User: How does an antibody grip a helical surface where greasy side chains sit among lysines, with acidic residues and an arginine close by? The target is a DUF6378 domain-containing protein, and the starting binder is an antibody Fv with a heavy chain (HC) and a light chain (LC), each numbered sequentially from its first residue.
Target sequence: MKGNLSVESTLEERQKSYGCFEDVATVTEEIIKALKIGNYDNIPKPHKMAMYMIASKMARLVNGDFNSIDGWHDIGGYSKLIENLIGGENE
Starting antibody, HC then LC: VH: QVQLQESGGDLVKPGGSLRLSCAASGFTDDDYFSNWVRQAPGKGLEWLSSIFEDPDYANYADSVKGRFTISRDNAKNSLYLQMNSLRAEDTAVYYCARYSLNFPFLLPREYWGQGTLVTVSS VL: QSALTQPPSASGSPGQSVTISCTGTSSDGEFFIFLSWYQQHPGKAPKLMIYESSYRPSGVPDRFSGSKSGNTASLTVSGLQAEDEADYFCSSLIQFIESVFGGGTKLTVL

The two are predicted to dock like this:
Amino acid sequence: MKGNLSVESTLEERQKSYGCFEDVATVTEEIIKALKIGNYDNIPKPHKMAMYMIASKMARLVNGDFNSIDGWHDIGGYSKLIENLIGGENE
Amino acid sequence: QVQLQESGGDLVKPGGSLRLSCAASGFTDDDYFSNWVRQAPGKGLEWLSSIFEDPDYANYADSVKGRFTISRDNAKNSLYLQMNSLRAEDTAVYYCARYSLNFPFLLPREYWGQGTLVTVSS
Amino acid sequence: QSALTQPPSASGSPGQSVTISCTGTSSDGEFFIFLSWYQQHPGKAPKLMIYESSYRPSGVPDRFSGSKSGNTASLTVSGLQAEDEADYFCSSLIQFIESVFGGGTKLTVL
Repeated sequence: MKGNLSVESTLEERQKSYGCFEDVATVTEEIIKALKIGNYDNIPKPHKMAMYMIASKMARLVNGDFNSIDGWHDIGGYSKLIENLIGGENE
Repeated sequence: QVQLQESGGDLVKPGGSLRLSCAASGFTDDDYFSNWVRQAPGKGLEWLSSIFEDPDYANYADSVKGRFTISRDNAKNSLYLQMNSLRAEDTAVYYCARYSLNFPFLLPREYWGQGTLVTVSS
Repeated sequence: QSALTQPPSASGSPGQSVTISCTGTSSDGEFFIFLSWYQQHPGKAPKLMIYESSYRPSGVPDRFSGSKSGNTASLTVSGLQAEDEADYFCSSLIQFIESVFGGGTKLTVL
């Protein structure tokens, strides 16, 4: 199975989506960095994952189509995952 | 080099038990969750169970709930699947898979082992 | 268990494009999230090709692209090559750390 860092480095210089991906990644990193001013590093991994995915979706919206219904739907979906975890196991 | 290696697959009679192991080596990143996925001969992929680094957070497919138990030993970087009350339909190749994010790169990496065969037959 | 619906097969000639669909069959489309696509050659473990509907992991050629709209996702393979012949599976999260896979699509390169 492949997809490790060395292959990434080789292809990244040539890919058309390099700039768009980097903008989303940069905004995502800055949001997470702001969360780390708070207690982000000490919360459980499920919560970190959900917050990370929501940040990534916000970054896509701000760097792309902010009227994307699927983008806003996905933010709701990641939030719902944690809501379900807190409320107990699935029915 | 990052590697996942499953072990413990065997031929077992119905009603028997097996414990699968998945040893990870070469990881330098925290993982977010680990999975067991199986594939019966000639069939598609079936998710079985997931567990986060925080072992209180685990879930199971209905097909195995109550019979299979996922666990992990973070100190040994190992994942386990205890399989009890095995049935013929549990015959499959069993894969472990890990999902990891590598900050600051924000590039998810998903790693799969090569699988271990479990055969449940009289 | 309700699964993601994929066509059982797809085909194309070298250099052409093929699109494989993945449709959620649940009445609850709000869990059609973290949409991923996997490629599996015979005897090998699955390989992640697309995650979060449209992102490619490092090392995956840009001729593989993904999209999602509503309860349907698509994987498009352009510039088909012989090595693209494989089984393709979509997956989605439906609950906290609970995944579901589509039934798979066998792609044949003519």

Model: The binder has to cover the greasy surface and also answer the charges. At the start, HC F52 in CDR-H2 rests on target K45, P46 and M49, while HC D30 and E53 form salt bridges with K45. The light chain covers the other side: LC I33 and F31 in CDR-L1 meet D74, G77, Y78, K80 and L81, and LC E52 and Y55 in CDR-L2 reach R60. All of this is computed: both the structures and the outcomes come from a model's scoring of the interface, and nothing here has been measured.

User: Round 1 makes two light-chain changes, LC F34->M + LC I94->K. F34, in CDR-L1, lies against target M53 and Y78, and its backbone hydrogen-bonds to Y78. I94, in CDR-L3, has no steady contact. What happens?

Model: Predicted affinity increases, so both changes carry forward into the template. M34 keeps the contacts with M53 and Y78, backbone bond included, and adds M49. K94 only grazes L81. A flexible, greasy methionine plausibly suits a patch that itself contains methionines, but the two changes arrive together and can't be separated.

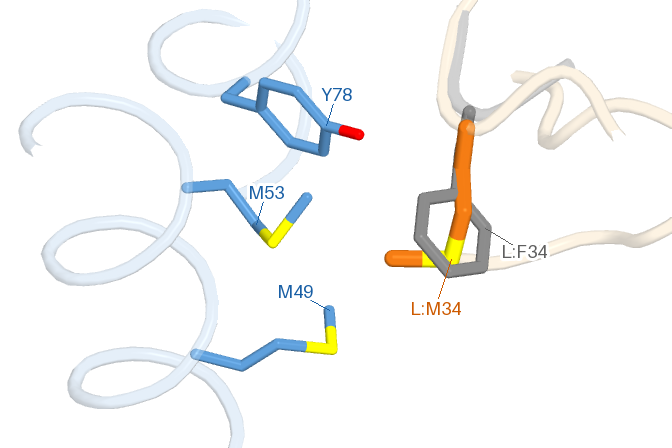
LC F34->M beside target M49, M53 and Y78, with the old side chain in gray, the new one in orange and the target's residues in blue. Each close-up shows one of several predicted models, with close polar atoms joined by dashes; the text goes by what most predictions agree on, which may be fewer bonds.

User: Round 2 is HC F52->I + HC Y99->D + HC F105->M + LC L93->S. F52 covers K45, P46 and M49. The others, all in the CDR3 loops, make only light contact: Y99 with M53, F105 with F21 and A25, and L93 with L81.

Model: This one comes out behind in the prediction, and the template stays as it was. I52 still touches K45 and P46 but loses M49, and D99 and S93 hold nothing steadily. M105 does gain F21, R60 and a backbone hydrogen bond to Y52, though not enough to compensate. The pose also shifts. One likely factor is that isoleucine offers less surface than phenylalanine at HC 52.

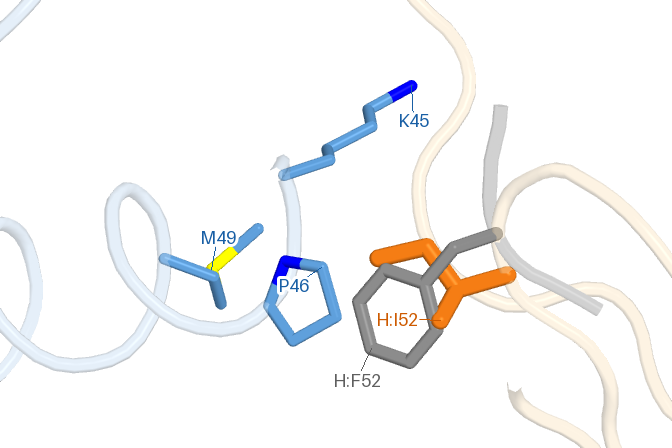
HC F52->I near target K45, P46 and M49.

User: Round 3 brings HC F103->W + HC L106->P + LC I33->L. In CDR-H3, F103 sits on target I32 and K36, and L106 on A25, T28, E29 and Y52. In CDR-L1, I33 contacts D74, G77 and Y78.

Model: Predicted affinity rises, and the template now includes all three. The contacts don't readily explain it. W103 ends up with no steady partner, and P106 keeps A25 and E29 while gaining a backbone hydrogen bond to Y52. L33 holds the same three residues as before. Nearby, LC F31 picks up H73 and G76, and LC S54 hydrogen-bonds to R60, while LC E52 gives up its salt bridge with R60.

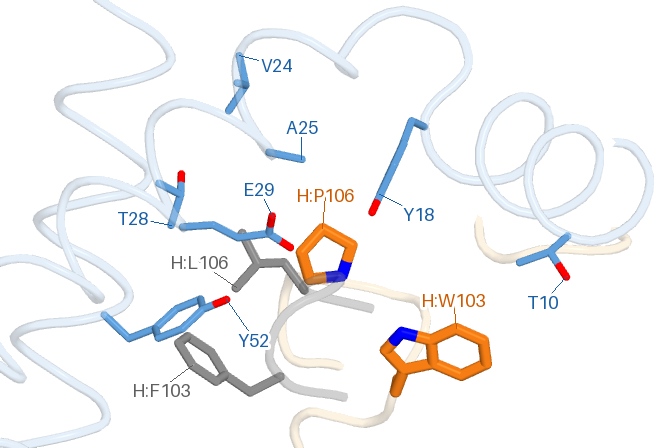
HC L106->P and HC F103->W, with target T10, Y18, V24, A25, T28, E29 and Y52.

User: Round 4 is HC L101->F + HC P104->G + HC L107->E + LC Y55->F. L101 rests on target Y52, P104 touches nothing steadily, and L107 sits on F21. Y55 packs against F21 and R60 and also hydrogen-bonds to R60.

Model: The variant comes out ahead in the prediction and becomes the template. F101 now spreads over K45, K48, M49 and Y52. F55 gives up the hydrogen bond but adds V24 to F21 and R60. G104 only brushes E29, and E107 has no steady contact. The pose shifts, and HC D31 in CDR-H1 gains salt bridges with both K45 and K48. The broader greasy cover and the new charge pairing both fit the gain, though neither is isolated.

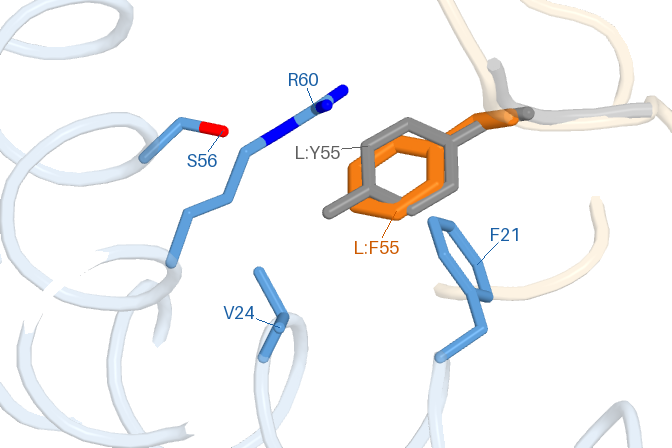
LC Y55->F beside target F21, V24, S56 and R60.

User: Round 5 returns to HC 52 with HC F52->R + LC S53->R + LC R56->M. F52 still covers K45, P46 and M49. In CDR-L2, S53 has no steady contact and R56 just grazes S17.

Model: Predicted affinity falls sharply, so the template stands. R52 keeps only P46. R53 forms a salt bridge with D74 but also sits near K57, which has the same charge, and M56 merely grazes R14. The pose shifts, and HC D31 loses its salt bridge with K45. Placing a positive charge at HC 52, beside the target's lysines, is a plausible cause.

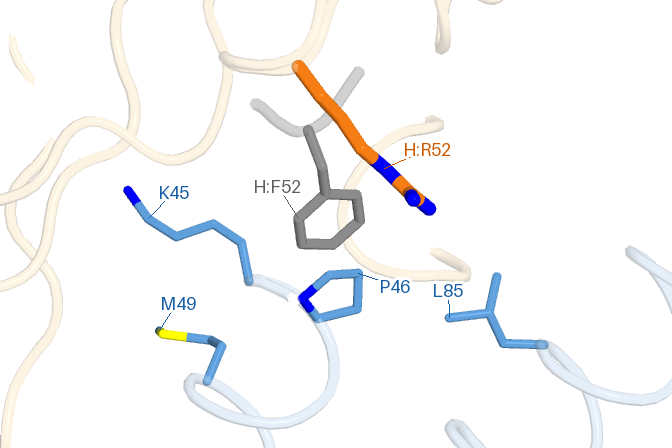
HC F52->R with target K45, P46, M49 and L85.

User: Round 6 is HC G104->S + LC L33->F + LC I97->V. G104 brushes E29. L33 now contacts D74, G77, Y78 and L81, and I97, in CDR-L3, lightly touches P46, M49 and L81.

Model: It comes out far behind in the prediction, and nothing carries forward. F33 keeps D74, G77 and Y78 but loses L81. S104 holds nothing, and V97 only grazes L81. As the pose shifts, HC D31 loses K48, and HC F101 loses both K45 and K48. The bulkier ring at LC 33 may fit poorly, but the round doesn't isolate it.

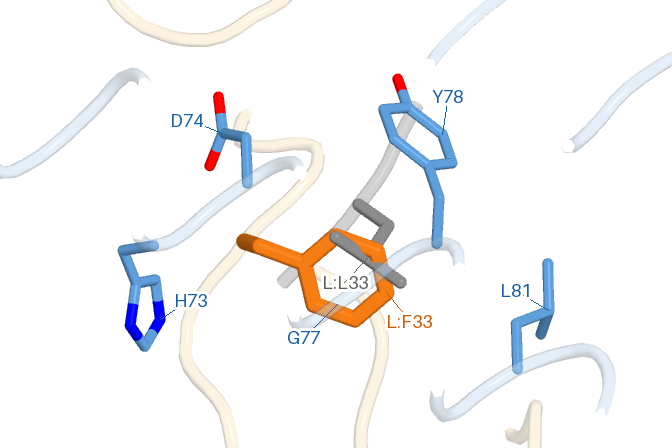
LC L33->F near target H73, D74, G77, Y78 and L81.

User: Round 7 tries that ring again in other company: HC D31->Q + HC P106->A + LC L33->F. D31 bridges K45 and K48, P106 has no steady contact, and L33 holds its four residues.

Model: Predicted affinity again decreases by a wide margin, and the template is unchanged. This time F33 keeps all four contacts, so lost contact at LC 33 can't be the explanation. Q31 has only light touches, including K48 and M49, and A106 grazes F21. HC E53 takes up a salt bridge with K45, but HC F101 loses K45 and K48. Glutamine has no charge to offer the lysines, which probably contributes.

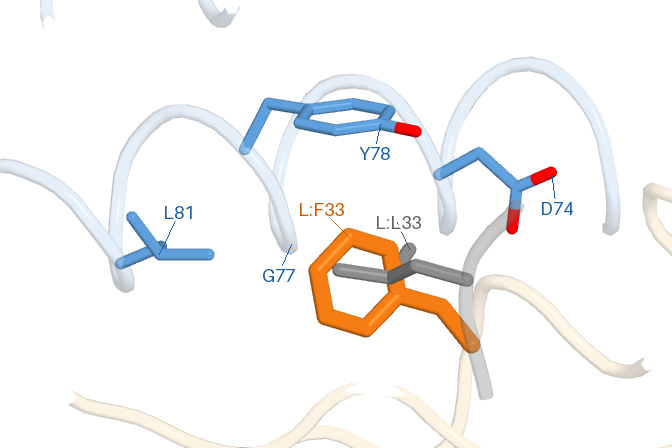
LC L33->F, here alongside other changes, with target D74, G77, Y78 and L81.

User: Round 8 is HC D31->G + HC D54->Y. D31 makes the two lysine salt bridges, and D54, in CDR-H2, bonds to K45 backbone to backbone.

Model: The prediction puts it far behind, so the template holds. Y54 keeps the backbone bond, which doesn't depend on the side chain, while G31 barely reaches K45. HC E53 gains a salt bridge with K45, yet HC F101 loses both lysines and LC M34 loses M53 as the pose shifts. Losing the negative charge at HC 31 is a reasonable suspect, though the tyrosine can't be cleared.

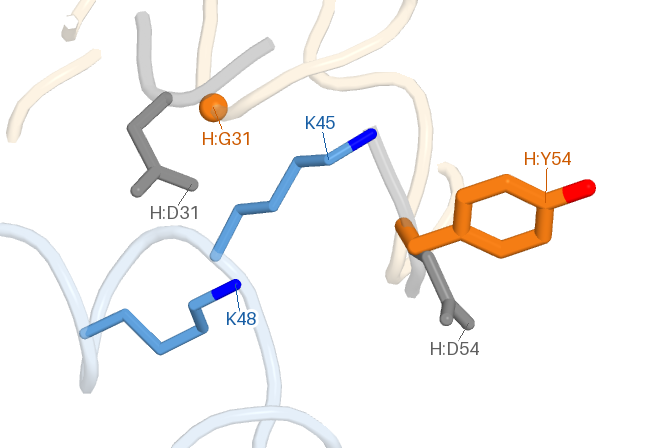
HC D31->G and HC D54->Y facing target K45 and K48.

User: Round 9 is HC F33->V + LC F31->Y + LC K94->Y. F33, in CDR-H1, lies on M49, F31 on K80 and L81, and K94 just grazes L81.

Model: Predicted affinity drops steeply, and the template stays. None of the three new side chains finds a steady contact. The pose shifts, LC E30 loses its backbone hydrogen bond to H73, and LC F96 moves from N84 to L81. Valine is smaller than phenylalanine, and tyrosine is more polar. Either could weaken greasy contacts, but the round doesn't say which matters more.

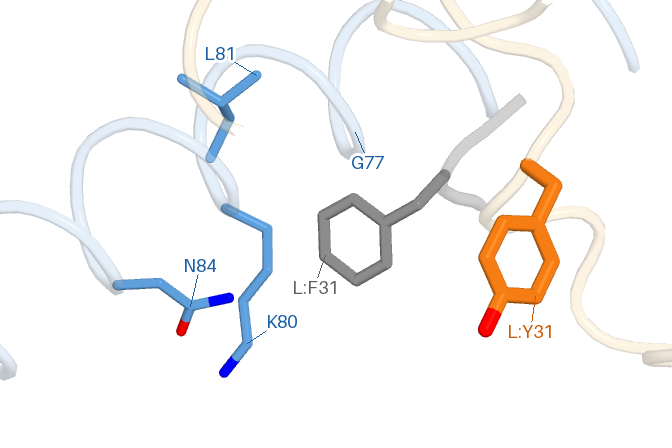
LC F31->Y near target G77, K80, L81 and N84.

User: Round 10 takes charge out of CDR-H2 with HC E53->Q + HC D54->Q, and adds HC Y99->F. E53 lies against K45, D54 has its backbone bond to K45, and Y99 rests on M53.

Model: That falls far behind in the prediction, leaving the template in place. Q53 and F99 have no steady contact, and Q54 only skims K45 and P46. HC W103 does reach K48 and M49, but HC F101 loses K45 and K48. Removing two negative charges next to a lysine probably hurts, though the Y99 change is mixed in.

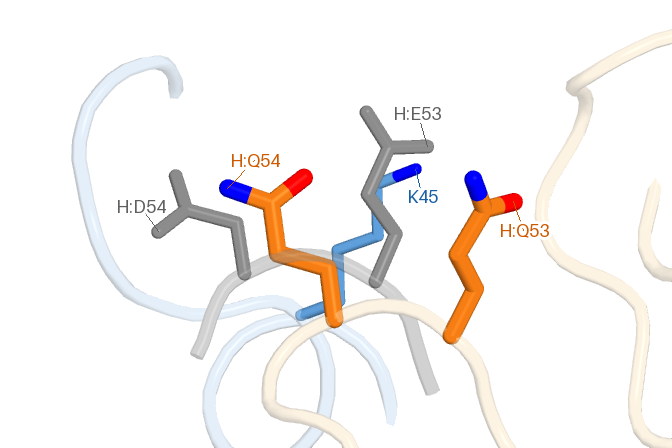
HC D54->Q and HC E53->Q beside target K45.

User: Round 11 is HC D31->M + LC E30->L + LC F55->Y. D31 bridges K45 and K48. E30 hydrogen-bonds to H73 through its backbone and lies against H73 and G77. F55 covers F21, V24 and R60.

Model: Predicted affinity falls heavily, and the template survives. M31 does sit on K45 and M49, but without a charge to pair. L30 trades H73 for K80 and L81, and Y55 keeps only R60. The pose shifts, and HC F101 again loses both lysines. Greasy contact at HC 31 seems a poor substitute for charge, although three changes share the result.

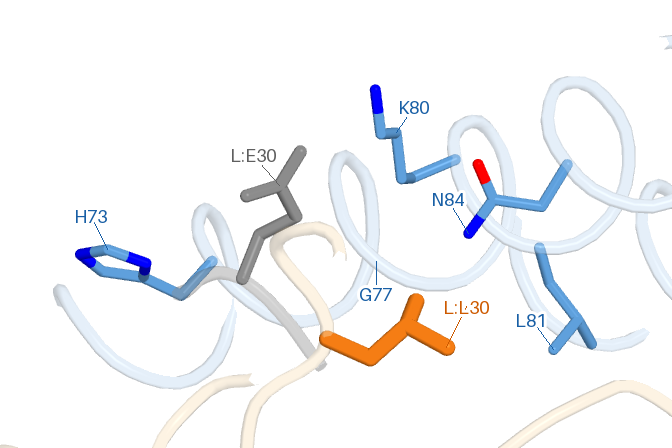
LC E30->L with target H73, G77, K80, L81 and N84.

User: Round 12 is HC R109->E + LC L33->D. R109, in CDR-H3, barely touches F21, and L33 holds D74, G77, Y78 and L81.

Model: It ends up far behind in the prediction, and the template doesn't change. The model never settles on a bound arrangement it trusts, so there are no new contacts to read. One plausible problem is that D33 would bring a negative charge towards target D74, in a spot that is otherwise greasy.

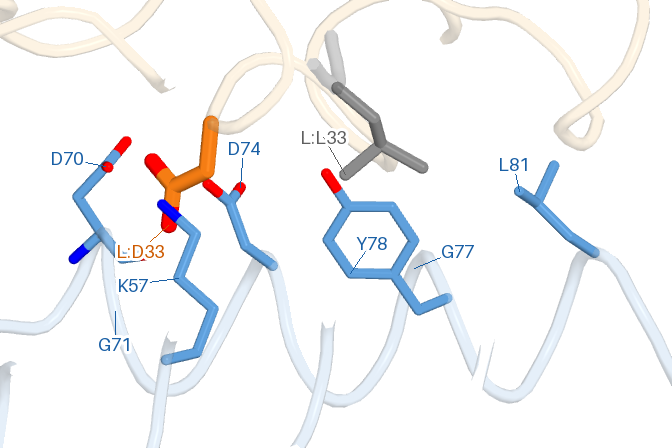
LC L33->D laid onto the earlier design's pose, with target K57, D70, G71, D74, G77, Y78 and L81.

User: Would the opposite charge do better? Round 13 is HC F101->I + LC L33->R + LC L93->I + LC F96->Y. F101 spans K45, K48, M49 and Y52, L33 holds its usual four, L93 rests on M49, and F96 on N84.

Model: Predicted affinity decreases sharply here too, so the template remains. Again the model finds no pose it trusts. Arginine could in principle pair with D74, so repulsion alone doesn't account for the failures at LC 33. Placing any charge where a greasy side chain sat fits both rounds better, but four changes are tangled together here.

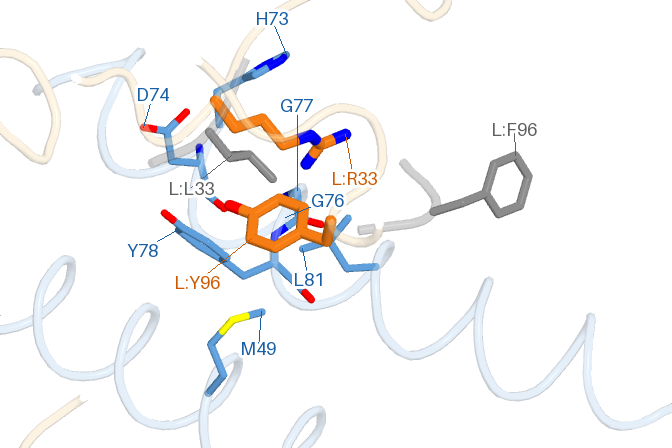
LC L33->R and LC F96->Y laid onto the earlier design's pose, with target M49, H73, D74, G76, G77, Y78 and L81.

User: Round 14 stays in the light chain: LC F31->V + LC L93->F + LC I97->P. F31 covers K80 and L81, L93 sits on M49, and I97 makes light touches on P46, M49 and L81.

Model: This variant comes out behind in the prediction, though not by the widest of margins, and the template is kept. V31 reaches only G77, F93 keeps M49, and P97 holds nothing. LC E52 gains a salt bridge with K57, but LC K68, in the framework, loses its bridge to D70. Valine's smaller surface at LC 31 is a likely contributor.

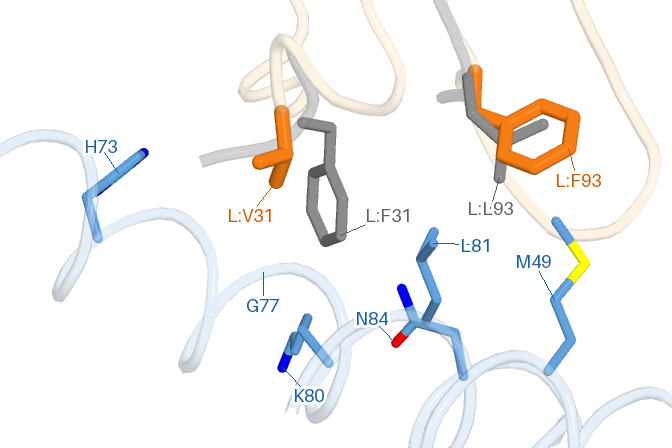
LC F31->V and LC L93->F near target M49, H73, G77, K80, L81 and N84.

User: Round 15 is LC F32->I + LC S54->G. F32 brushes D74, and S54 hydrogen-bonds to R60.

Model: Predicted affinity falls, plainly but not drastically, and the template stands. I32 brushes D74 just as F32 did. G54 has no side chain to offer R60, so that hydrogen bond goes. LC E52 gains a salt bridge with K57 but loses its bond to S56, and LC F55 loses V24. The missing serine bond is the simplest explanation, though not a proven one.

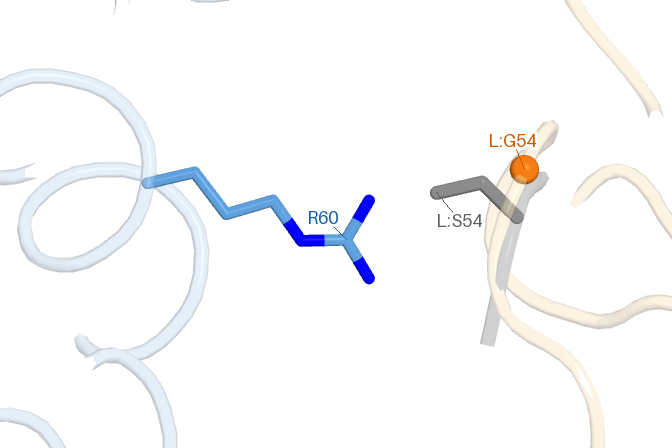
LC S54->G beside target R60.

User: Round 16 is LC L33->Y + LC F55->Q + LC R56->N. L33 has its four contacts, F55 covers F21, V24 and R60, and R56 grazes S17.

Model: The prediction drops it far behind, and the template carries on. Y33 keeps only G77. Q55 hydrogen-bonds to R60 but gives up F21 and V24, and N56 touches nothing steadily. The pose shifts, and HC F101 trades K45 and K48 for M53. More polar side chains at two greasy positions probably cost more than one hydrogen bond returns.

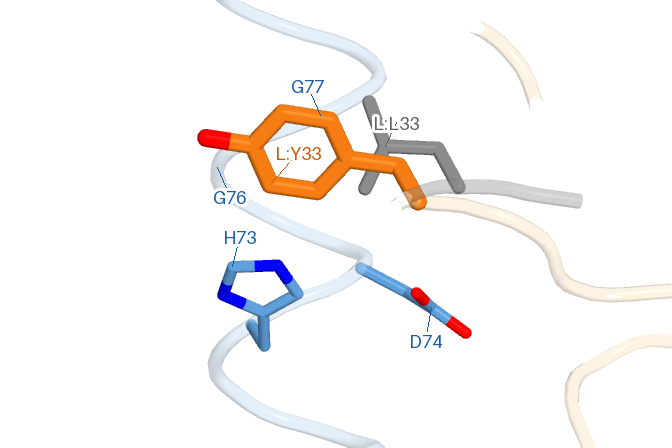
LC L33->Y near target H73, D74, G76 and G77, with the old binder laid onto the new pose.

User: Round 17 is HC F101->E + LC L33->Q. F101 covers K45, K48, M49 and Y52, and L33 its usual four. Might a glutamate suit those lysines?

Model: Predicted affinity sinks far below the template's, which is retained. E101 does form a salt bridge with K45, but it gives up K48, M49 and Y52. Q33 keeps D74 and G77 and loses Y78 and L81. The pose shifts, and HC D31 loses both of its salt bridges. One charge pair seems a poor trade for broad aromatic cover, with the LC 33 change as a confounder.

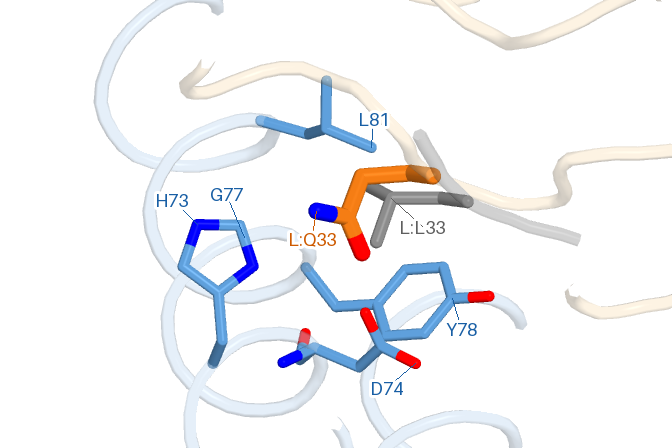
LC L33->Q with target H73, D74, G77, Y78 and L81.

User: That is the last round. Which design finishes on top?

Model: The round 4 template does, carrying the changes from rounds 1, 3 and 4. Its predicted affinity is far above the starting antibody's, and the model is confident of its interface.
Final design, HC then LC: VH: QVQLQESGGDLVKPGGSLRLSCAASGFTDDDYFSNWVRQAPGKGLEWLSSIFEDPDYANYADSVKGRFTISRDNAKNSLYLQMNSLRAEDTAVYYCARYSFNWGFPEPREYWGQGTLVTVSS VL: QSALTQPPSASGSPGQSVTISCTGTSSDGEFFLMLSWYQQHPGKAPKLMIYESSFRPSGVPDRFSGSKSGNTASLTVSGLQAEDEADYFCSSLKQFIESVFGGGTKLTVL

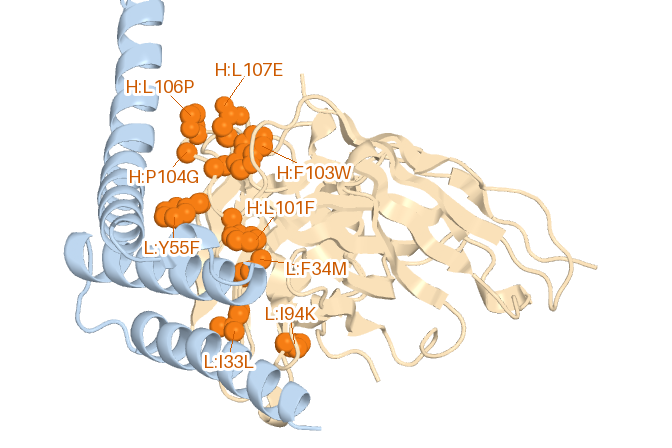
The whole final complex, with the target in pale blue, the binder in pale orange and the side chains that differ from the start as orange spheres.

User: So what does this target want from a binder?

Model: No change is ever tested alone, so these are leanings in the predictions rather than rules. Around target K45, K48 and M49, they favor broad aromatics flanked by acids. Phenylalanine at HC 52 outranks the isoleucine and arginine variants, and phenylalanine at HC 101 outranks those with isoleucine or glutamate. Aspartate at HC 31 pairs with both lysines, and every variant that replaces it, with glutamine, glycine or methionine, falls far behind. The acids at HC 53 and 54 also look worth keeping.

On the light chain, the predictions favor leucine at LC 33, against D74, G77, Y78 and L81. Phenylalanine, tyrosine, glutamine, aspartate and arginine all appear there in variants that rank far lower. Phenylalanine at LC 31 suits K80 and L81 better than valine or tyrosine seems to, and methionine at LC 34 sits well by M53 and Y78. Near R60, the favored set is glutamate at LC 52, serine at LC 54 and phenylalanine at LC 55, which also covers F21 and V24.

What to avoid follows from this: positive charge beside K45 and K48, charged or polar side chains at LC 33, and trading a wide greasy contact for a single polar bond. Whether any of these designs really binds is still unknown.